Antibody mutations against a weevil Mos1 transposase HTH domain-containing protein

The target is the Mos1 transposase HTH domain-containing protein of Rhynchophorus ferrugineus, possibly a single domain of it: MDKKEFRVLIKYCFLKGKNTVEAKTWLDAEFSDTAPRKSTIKDWYAKFRRDEMSTEDGERSGCPKEVAADDNI

The starting antibody Fv (H: marks heavy-chain residues, L: light-chain residues and no prefix the target's, with each chain numbered sequentially): VH: EVQLVESGGGLVQPGGSLRLSCAASGYTFTDYDINWVRQAPGKGLEWVGDIDPKDGSTNYNQNFKDRFTISRDKSKNTAYLQMNSLRAEDTAVYYCAREVRYNSDYPSMDYWGQGTLVTVSS VL: DIQMTQSPSSLSASVGDRVTITCRASESIDDFDKNYLNWFQQKPGKAPKLLIYSASNLASGVPSRFSGSGSGTDFTLTISSLQPEDFATYYCHQDFMTPMAFGQGTKVEIK

Predicted structure:
Amino acid sequence: MDKKEFRVLIKYCFLKGKNTVEAKTWLDAEFSDTAPRKSTIKDWYAKFRRDEMSTEDGERSGCPKEVAADDNI
Amino acid sequence: EVQLVESGGGLVQPGGSLRLSCAASGYTFTDYDINWVRQAPGKGLEWVGDIDPKDGSTNYNQNFKDRFTISRDKSKNTAYLQMNSLRAEDTAVYYCAREVRYNSDYPSMDYWGQGTLVTVSS
Amino acid sequence: DIQMTQSPSSLSASVGDRVTITCRASESIDDFDKNYLNWFQQKPGKAPKLLIYSASNLASGVPSRFSGSGSGTDFTLTISSLQPEDFATYYCHQDFMTPMAFGQGTKVEIK
């Protein structure tokens, strides 16, 4: 998966309310050694938060923060 | 026992170059990022940059743009800081510190080396 | 870039005193329920030592008289009863985004 595709997944995690630790856990479980670094995820979250602040405090998409029993936590 | 040992510091003239080493032992080298942090005499801590030892990807503090390069050699469990075009304000103790690549609630920069002194004097 | 500002820059205290150091980030350093704020202790001639991570988690081997609190932009390190070995410089640090940044430090000296 290339960097543009990971950006889409990272944005999905952000919009769903996962913190960057949860996002990193999820991406490592799905992509192993090709998953983005913690710093990459954190830097995208910072950018997405700034974009969210500039576009108003509109309703956020619901995000399942629950961890399924069979998912890698 | 986890250990990080910096080496390669010394006295250098302005405009000169040095390569610092951070030798890691006591843990799986590719499980932890390596950070470089410096401290000028009597001053605070300044983050220089980091490297993912698995794939070699890096981040840098913009203050060191194009003068400093971080690299690693997985076979030697060692990270490097190449410093070029050195200036008097680069005089500092240079530390390396590890940071886990993954896991919630794991500490950041839990182990540090003892540092190596770089003196840039004209 | 995120600026980290500590207060005070220095203080004098006696053994047994309660010491409070504050750290302010120029923008929020949390993502939902995690605060990416760490505290380090440094003694002269030594490397920094991690005390607190994620704002409030005590690092391994750190005495329980140290505690951290705060969220968003405002954080506090507290030493409930200062001991002789606690005279040092303390730094806050953000690992929320690159470039990582440290506060300017707070020197705790013997009164």

All structures here are modeled, so read every effect on binding as a prediction, not a measurement.

1. What follows from L:glutamate 27 to tryptophan with L:threonine 98 to arginine? L:Glu27 in CDR-L1 forms a salt bridge with Arg50, and L:Thr98 in CDR-L3 hydrogen-bonds to Asp43. Prediction: The mutant is expected to be a much weaker binder than the start, and no reliable complex emerges. Losing an acid and adding a base may suit this lysine- and arginine-rich surface poorly.

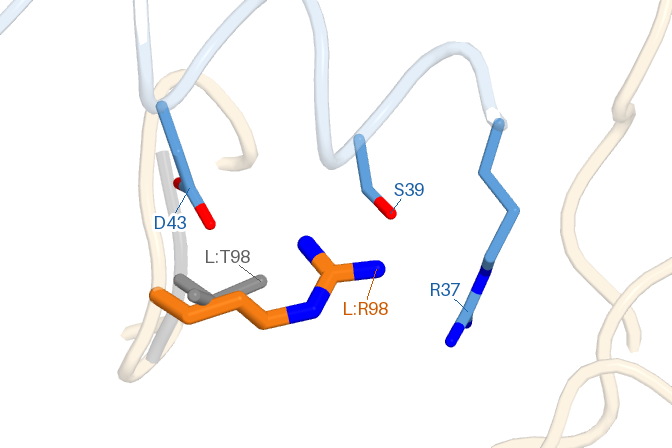
L:threonine 98 to arginine beside Arg37, Ser39 and Asp43, with the old side chain gray, the new one orange and target residues blue. The close-ups each come from a single predicted structure, whose polar contacts are dashed; the text counts only contacts that most of the models share.

2. How does H:arginine 101 to methionine fare with L:phenylalanine 32 to glutamine? H:Arg101 in CDR-H3 grazes Lys24 and Lys38, while L:Phe32 in CDR-L1 rests against Phe14, Gly17, Lys18 and Tyr45. Prediction: This mutant is a poorer predicted binder than the start. Its placement is uncertain, but glutamine may be too polar for the patch the ring covered.

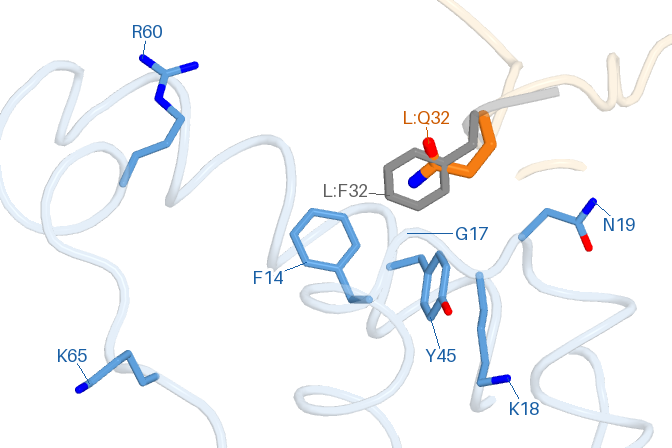
L:phenylalanine 32 to glutamine near Phe14, Gly17, Lys18 and Tyr45.

3. What about L:serine 28 to threonine, L:phenylalanine 32 to histidine and L:phenylalanine 96 to methionine? L:Ser28 in CDR-L1 has a backbone hydrogen bond to Arg49, L:Phe32 covers the Phe14 patch, and L:Phe96 in CDR-L3 lies against Ala46 and Arg49. Prediction: Expected binding is about unchanged, so the start remains the running best. L:Thr28 makes no lasting contact, L:His32 covers much of the same patch, and L:Met96 still meets Arg49. The Arg49 salt bridge passes from L:Asp30 to L:Asp31, so losses and gains may balance.

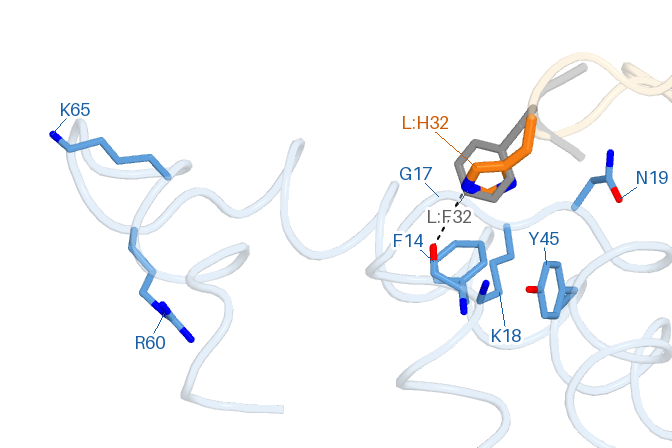
L:phenylalanine 32 to histidine near Phe14, Gly17, Lys18 and Asn19.

4. What comes of H:threonine 58 to leucine with L:aspartate 31 to glutamate? H:Thr58 in CDR-H2 only brushes Arg37. L:Asp31 in CDR-L1 hydrogen-bonds to Thr20 and touches Asn19 and Tyr45. Prediction: The mutant is predicted to bind more tightly and becomes the running best. L:Glu31 takes over the Arg49 salt bridge from L:Asp30, and L:Phe32 and L:Tyr36 gain backbone hydrogen bonds with Asn19 and Thr20, though H:Asp52 loses its bridge to Arg37. H:Leu58 stays peripheral, so glutamate's longer reach is the likelier cause.

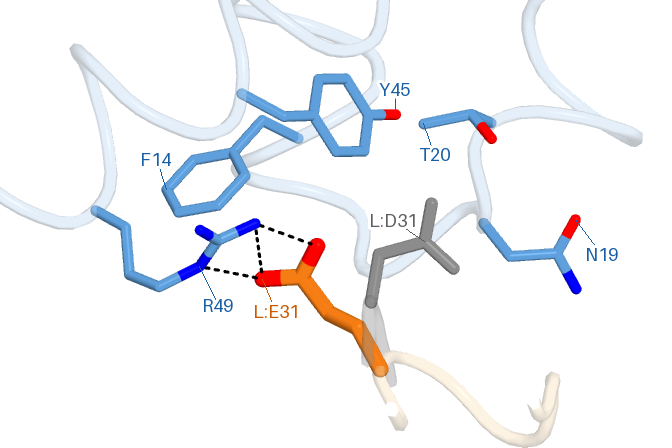
L:aspartate 31 to glutamate among Asn19, Thr20, Tyr45 and Arg49.

5. What happens with H:isoleucine 51 to valine and L:phenylalanine 96 to tyrosine? H:Ile51 in CDR-H2 skims Arg37, and L:Phe96 leans on Arg49. Prediction: By the model, this mutant is far less likely to bind than the running best, and it finds no dependable pose. The added hydroxyl may fit badly, or the smaller valine may unsettle its loop.

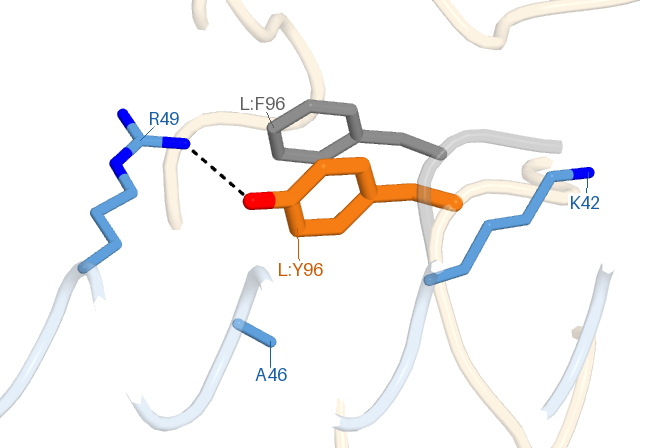
L:phenylalanine 96 to tyrosine near Lys42, Ala46 and Arg49.

6. What is the effect of H:leucine 58 to tryptophan, H:tyrosine 102 to glutamate and H:asparagine 103 to glutamine? H:Leu58 grazes Arg37. In CDR-H3, H:Tyr102 brushes Asp28 and Asp33, and H:Asn103 brushes Asp28. Prediction: The mutant is expected to be a weaker binder and is set aside. H:Trp58 remains marginal, neither new CDR-H3 residue holds a contact, and hydrogen bonds from H:Val100 to Lys38 and L:Thr98 to Asp43 disappear. The target's aspartates may repel the glutamate.

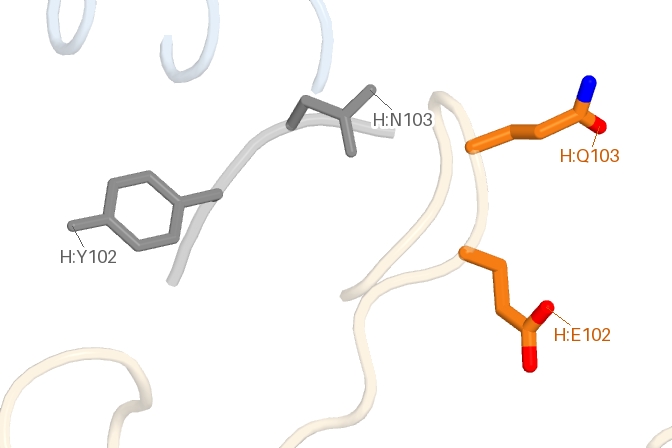
H:tyrosine 102 to glutamate and H:asparagine 103 to glutamine, with the old binder overlaid on the new pose and no target residue near enough to draw.

7. How does H:serine 104 to glycine combine with L:phenylalanine 96 to tyrosine? H:Ser104 in CDR-H3 lightly touches Val21 and Thr25, and L:Phe96 rests on Arg49. Prediction: The pair gives a much poorer predicted binder, with no trustworthy pose, and is dropped. Tyrosine is shared with mutant 5, which casts suspicion on its hydroxyl, though it is never tested alone.

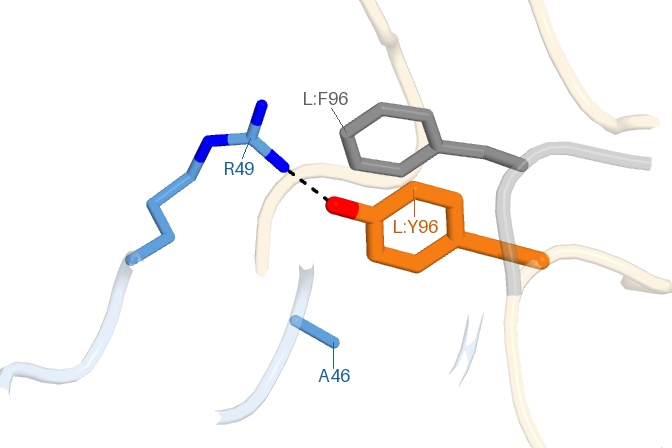
L:phenylalanine 96 to tyrosine beside Ala46 and Arg49.

8. What do H:valine 100 to proline and H:tyrosine 102 to phenylalanine do? H:Val100 in CDR-H3 hydrogen-bonds through its backbone to Lys38, and H:Tyr102 skims Asp28 and Asp33. Prediction: A stronger binder is expected, and both mutations enter the running best. H:Pro100 keeps the backbone bond, H:Phe102 settles against Asp28, and H:Asp52 regains its salt bridge with Arg37. Proline may stiffen the loop while the plain ring sits closer, but their contributions cannot be separated.

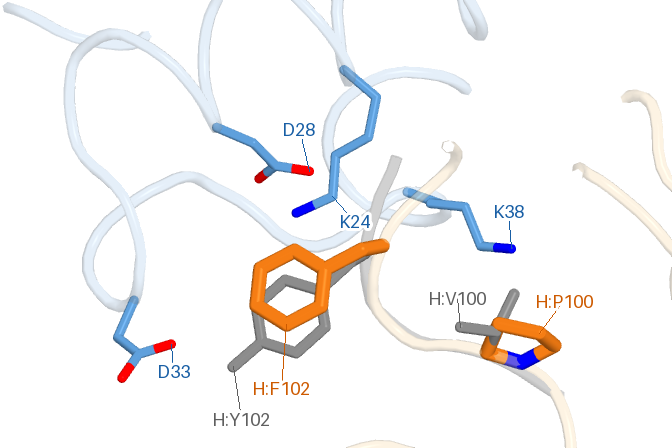
H:valine 100 to proline and H:tyrosine 102 to phenylalanine near Lys24, Asp28, Asp33 and Lys38.

9. What follows from H:aspartate 50 to tryptophan with H:asparagine 103 to arginine? H:Asp50 in CDR-H2 pairs with Arg37. H:Asn103 now hydrogen-bonds to the Val21 backbone and touches Val21 and Lys24. Prediction: The mutant is predicted to bind far more weakly than the running best and cannot be placed reliably. Tryptophan cannot form the salt bridge, and arginine may be repelled by Lys24.

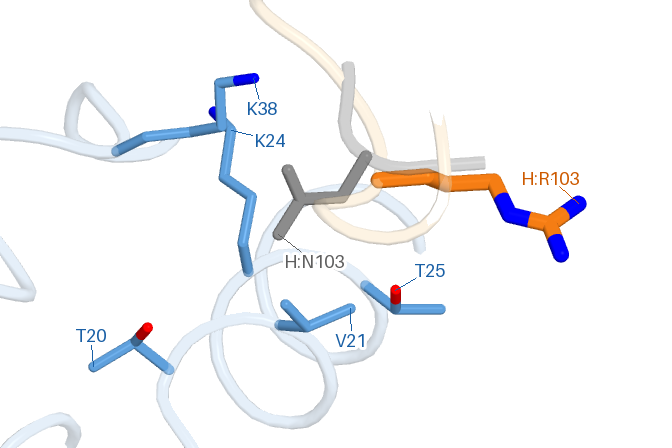
H:asparagine 103 to arginine, overlaid on the earlier pose near Val21, Lys24 and Lys38.

10. What about H:leucine 58 to valine, H:glutamate 99 to threonine and H:arginine 101 to leucine? H:Leu58 brushes Arg37, while in CDR-H3, H:Glu99 forms a salt bridge with Lys38 and H:Arg101 with Asp33. Prediction: Binding is much less likely, by the model, and the running best stands. No credible complex forms, plausibly because neutral side chains cannot maintain those charge pairs.

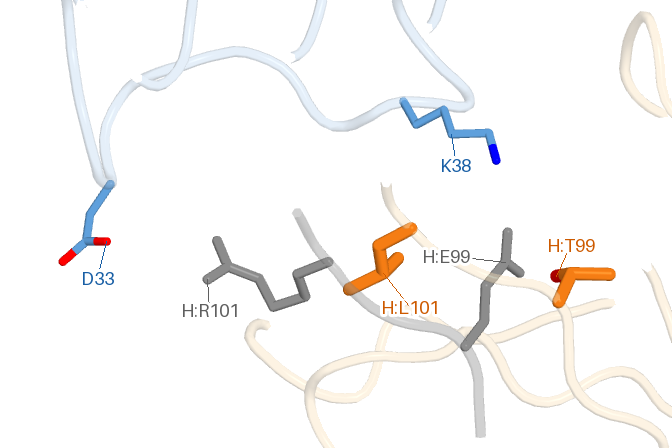
H:glutamate 99 to threonine and H:arginine 101 to leucine beside Asp33 and Lys38.

11. What comes of H:serine 57 to aspartate, L:phenylalanine 32 to methionine and L:proline 99 to serine? H:Ser57 in CDR-H2 has a backbone hydrogen bond to Arg37. L:Phe32 covers Phe14, Gly17 to Asn19 and Tyr45, and L:Pro99 in CDR-L3 has no lasting target contact. Prediction: This is a better predicted binder, and all three mutations carry forward. H:Asp57 keeps the backbone bond and adds salt bridges to Lys3 and Arg37. L:Met32 holds Gly17 to Asn19, while L:Ser99 remains out of contact. The added acid is a plausible cause, though it is not isolated.

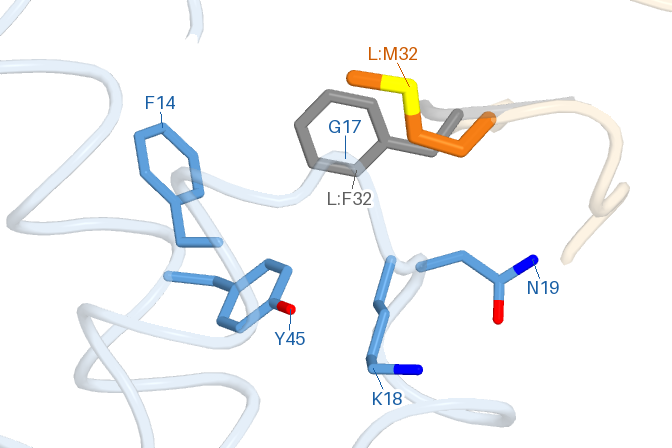
L:phenylalanine 32 to methionine near Phe14, Gly17, Lys18, Asn19 and Tyr45.

12. How does H:aspartate 52 to lysine fare with H:lysine 54 to arginine? In CDR-H2, H:Asp52 pairs with Arg37, and H:Lys54 hydrogen-bonds to the Asp33 backbone. Prediction: Expect a far weaker binder than the running best, with no settled pose. Reversing the charge probably brings repulsion from Arg37.

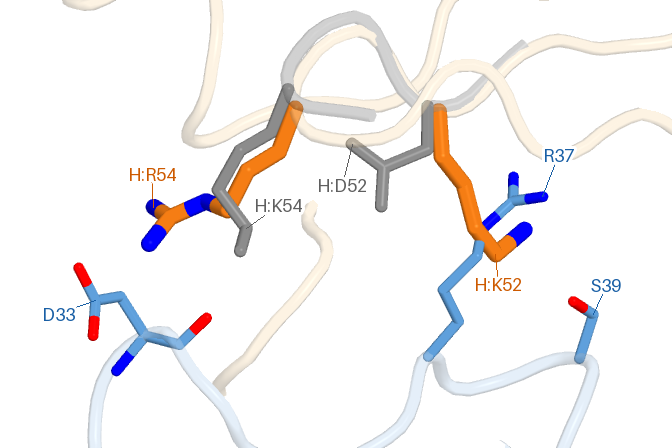
H:aspartate 52 to lysine and H:lysine 54 to arginine, overlaid on the earlier pose by Asp33, Arg37 and Ser39.

13. What happens with H:aspartate 50 to asparagine, H:aspartate 52 to alanine and H:aspartate 57 to isoleucine? Each aspartate forms a salt bridge with Arg37, and H:Asp57 also reaches Lys3. Prediction: The mutant is predicted to bind much more weakly and is discarded. It lacks a reliable pose, probably because most of the negative charge around Arg37 is gone.

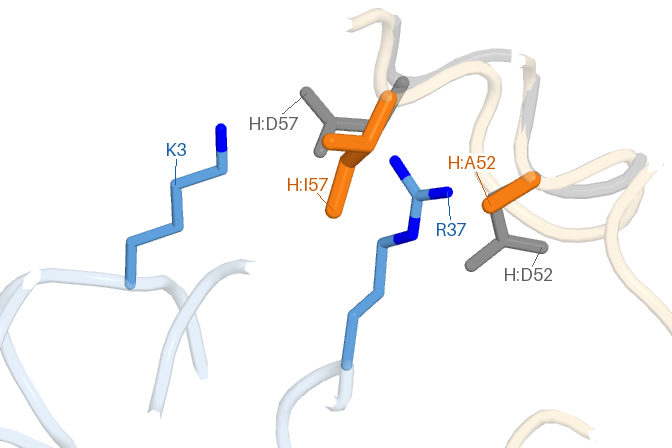
H:aspartate 52 to alanine and H:aspartate 57 to isoleucine, overlaid on the earlier pose by Lys3 and Arg37.

14. What do H:aspartate 52 to threonine and L:tyrosine 36 to arginine do? H:Asp52 pairs with Arg37, while L:Tyr36 in CDR-L1 hydrogen-bonds to Thr20 and rests on Val21. Prediction: The model rates this mutant far less likely to bind than the running best and cannot place it with confidence. Threonine removes an acid, and arginine may bring unwelcome charge near Lys42.

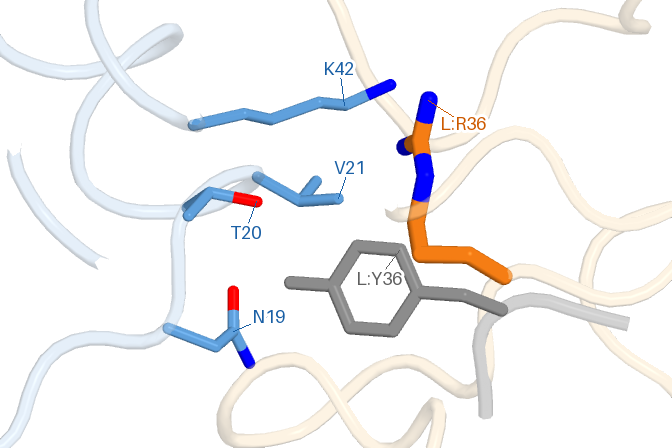
L:tyrosine 36 to arginine, overlaid on the earlier pose near Thr20, Val21 and Lys42.

15. What is the effect of H:aspartate 57 to methionine with L:threonine 98 to serine? H:Asp57 bridges Lys3 and Arg37, and L:Thr98 hydrogen-bonds to Asp43 and the Ser39 backbone. Prediction: The result is a poorer predicted binder, so neither mutation stays. H:Met57 retains only the backbone bond, and H:Asp52 also loses its salt bridge. L:Ser98 keeps the bond to Asp43 but not to Ser39. The missing charge pairs probably matter most.

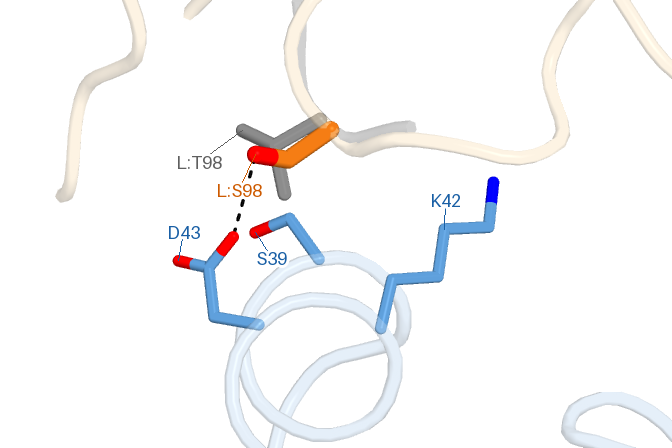
L:threonine 98 to serine near Ser39, Lys42 and Asp43.

16. What about H:aspartate 52 to glycine, L:glutamate 31 to arginine and L:aspartate 95 to threonine? H:Asp52 pairs with Arg37, L:Glu31 pairs with Arg49 and touches Tyr45, and L:Asp95 in CDR-L3 has a backbone hydrogen bond to Lys42. Prediction: The mutant is expected to be a much weaker binder than the running best. No convincing pose appears, likely because acids vanish across the interface and arginine now faces Arg49.

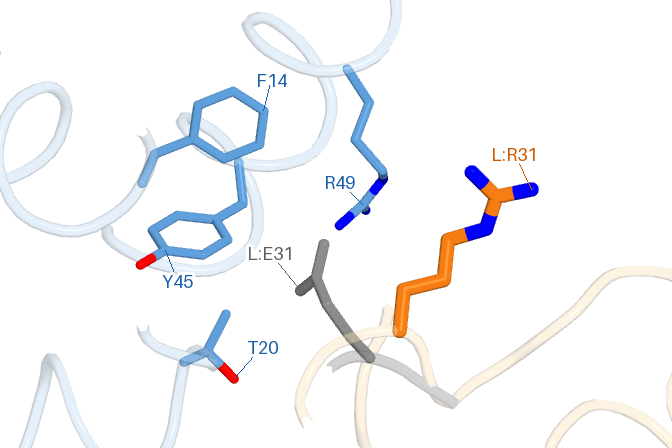
L:glutamate 31 to arginine, overlaid on the earlier pose near Thr20, Tyr45 and Arg49.

17. What follows from L:methionine 32 to glutamine with L:phenylalanine 96 to glutamine? L:Met32 lies along Gly17 to Asn19, with a backbone hydrogen bond to Asn19, and L:Phe96 leans on Arg49. Prediction: This mutant is predicted to bind more weakly and is not kept. L:Gln32 stays in place but loses the backbone bond, and L:Gln96 only grazes Lys42 and Arg49. New contacts from H:Arg101 and L:Glu31 apparently cannot offset the loss of nonpolar packing.

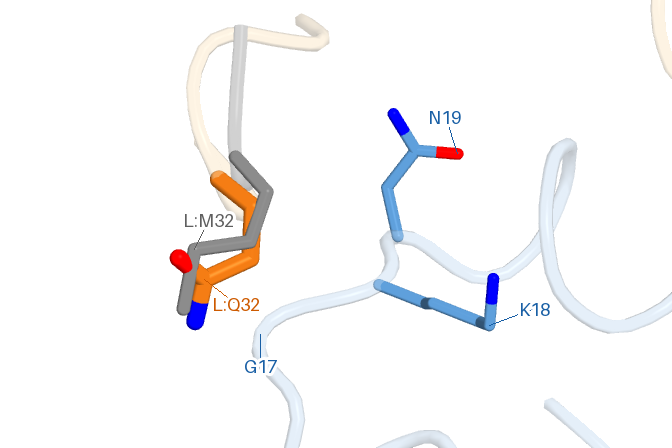
L:methionine 32 to glutamine beside Gly17, Lys18 and Asn19.

The overall best is mutant 11, which includes the mutations of mutants 4 and 8. It is predicted to bind far more tightly than the start, with a confidently modeled interface: VH: EVQLVESGGGLVQPGGSLRLSCAASGYTFTDYDINWVRQAPGKGLEWVGDIDPKDGDLNYNQNFKDRFTISRDKSKNTAYLQMNSLRAEDTAVYYCAREPRFNSDYPSMDYWGQGTLVTVSS VL: DIQMTQSPSSLSASVGDRVTITCRASESIDEMDKNYLNWFQQKPGKAPKLLIYSASNLASGVPSRFSGSGSGTDFTLTISSLQPEDFATYYCHQDFMTSMAFGQGTKVEIK

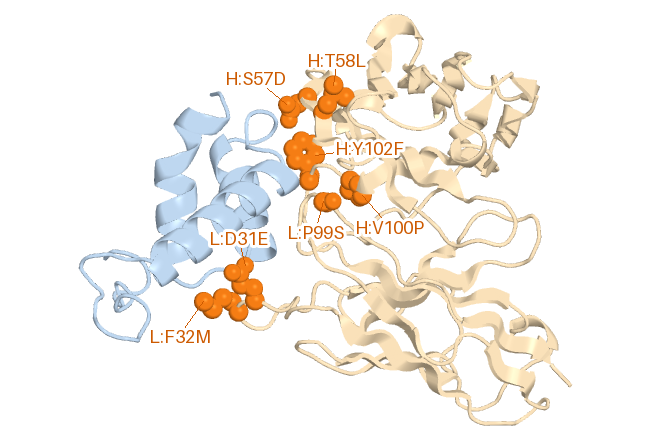
The whole final complex, with the target pale blue, the binder pale orange and side chains that differ from the start as orange spheres.

The predictions favor acids facing this target's basic residues: H:Asp33, H:Asp50, H:Asp52 and H:Asp57 around Arg37, with H:Asp57 also reaching Lys3, H:Glu99 at Lys38, and L:Glu31 at Arg49. They favor nonpolar side chains at L:Met32 along Gly17 to Asn19, at L:Phe96 against Arg49, and at H:Phe102 near Asp28 and Asp33, with H:Pro100 holding a backbone bond to Lys38. Hydroxyls appear to suit L:Tyr36 at Thr20 and L:Thr98 at Ser39 and Asp43.

The predictions disfavor removing or reversing those acids, adding arginine near the target's basic residues, placing glutamate at H:102, and using glutamine at L:32 or glutamine or tyrosine at L:96. Every mutant combines mutations, so each single-position preference remains an inference.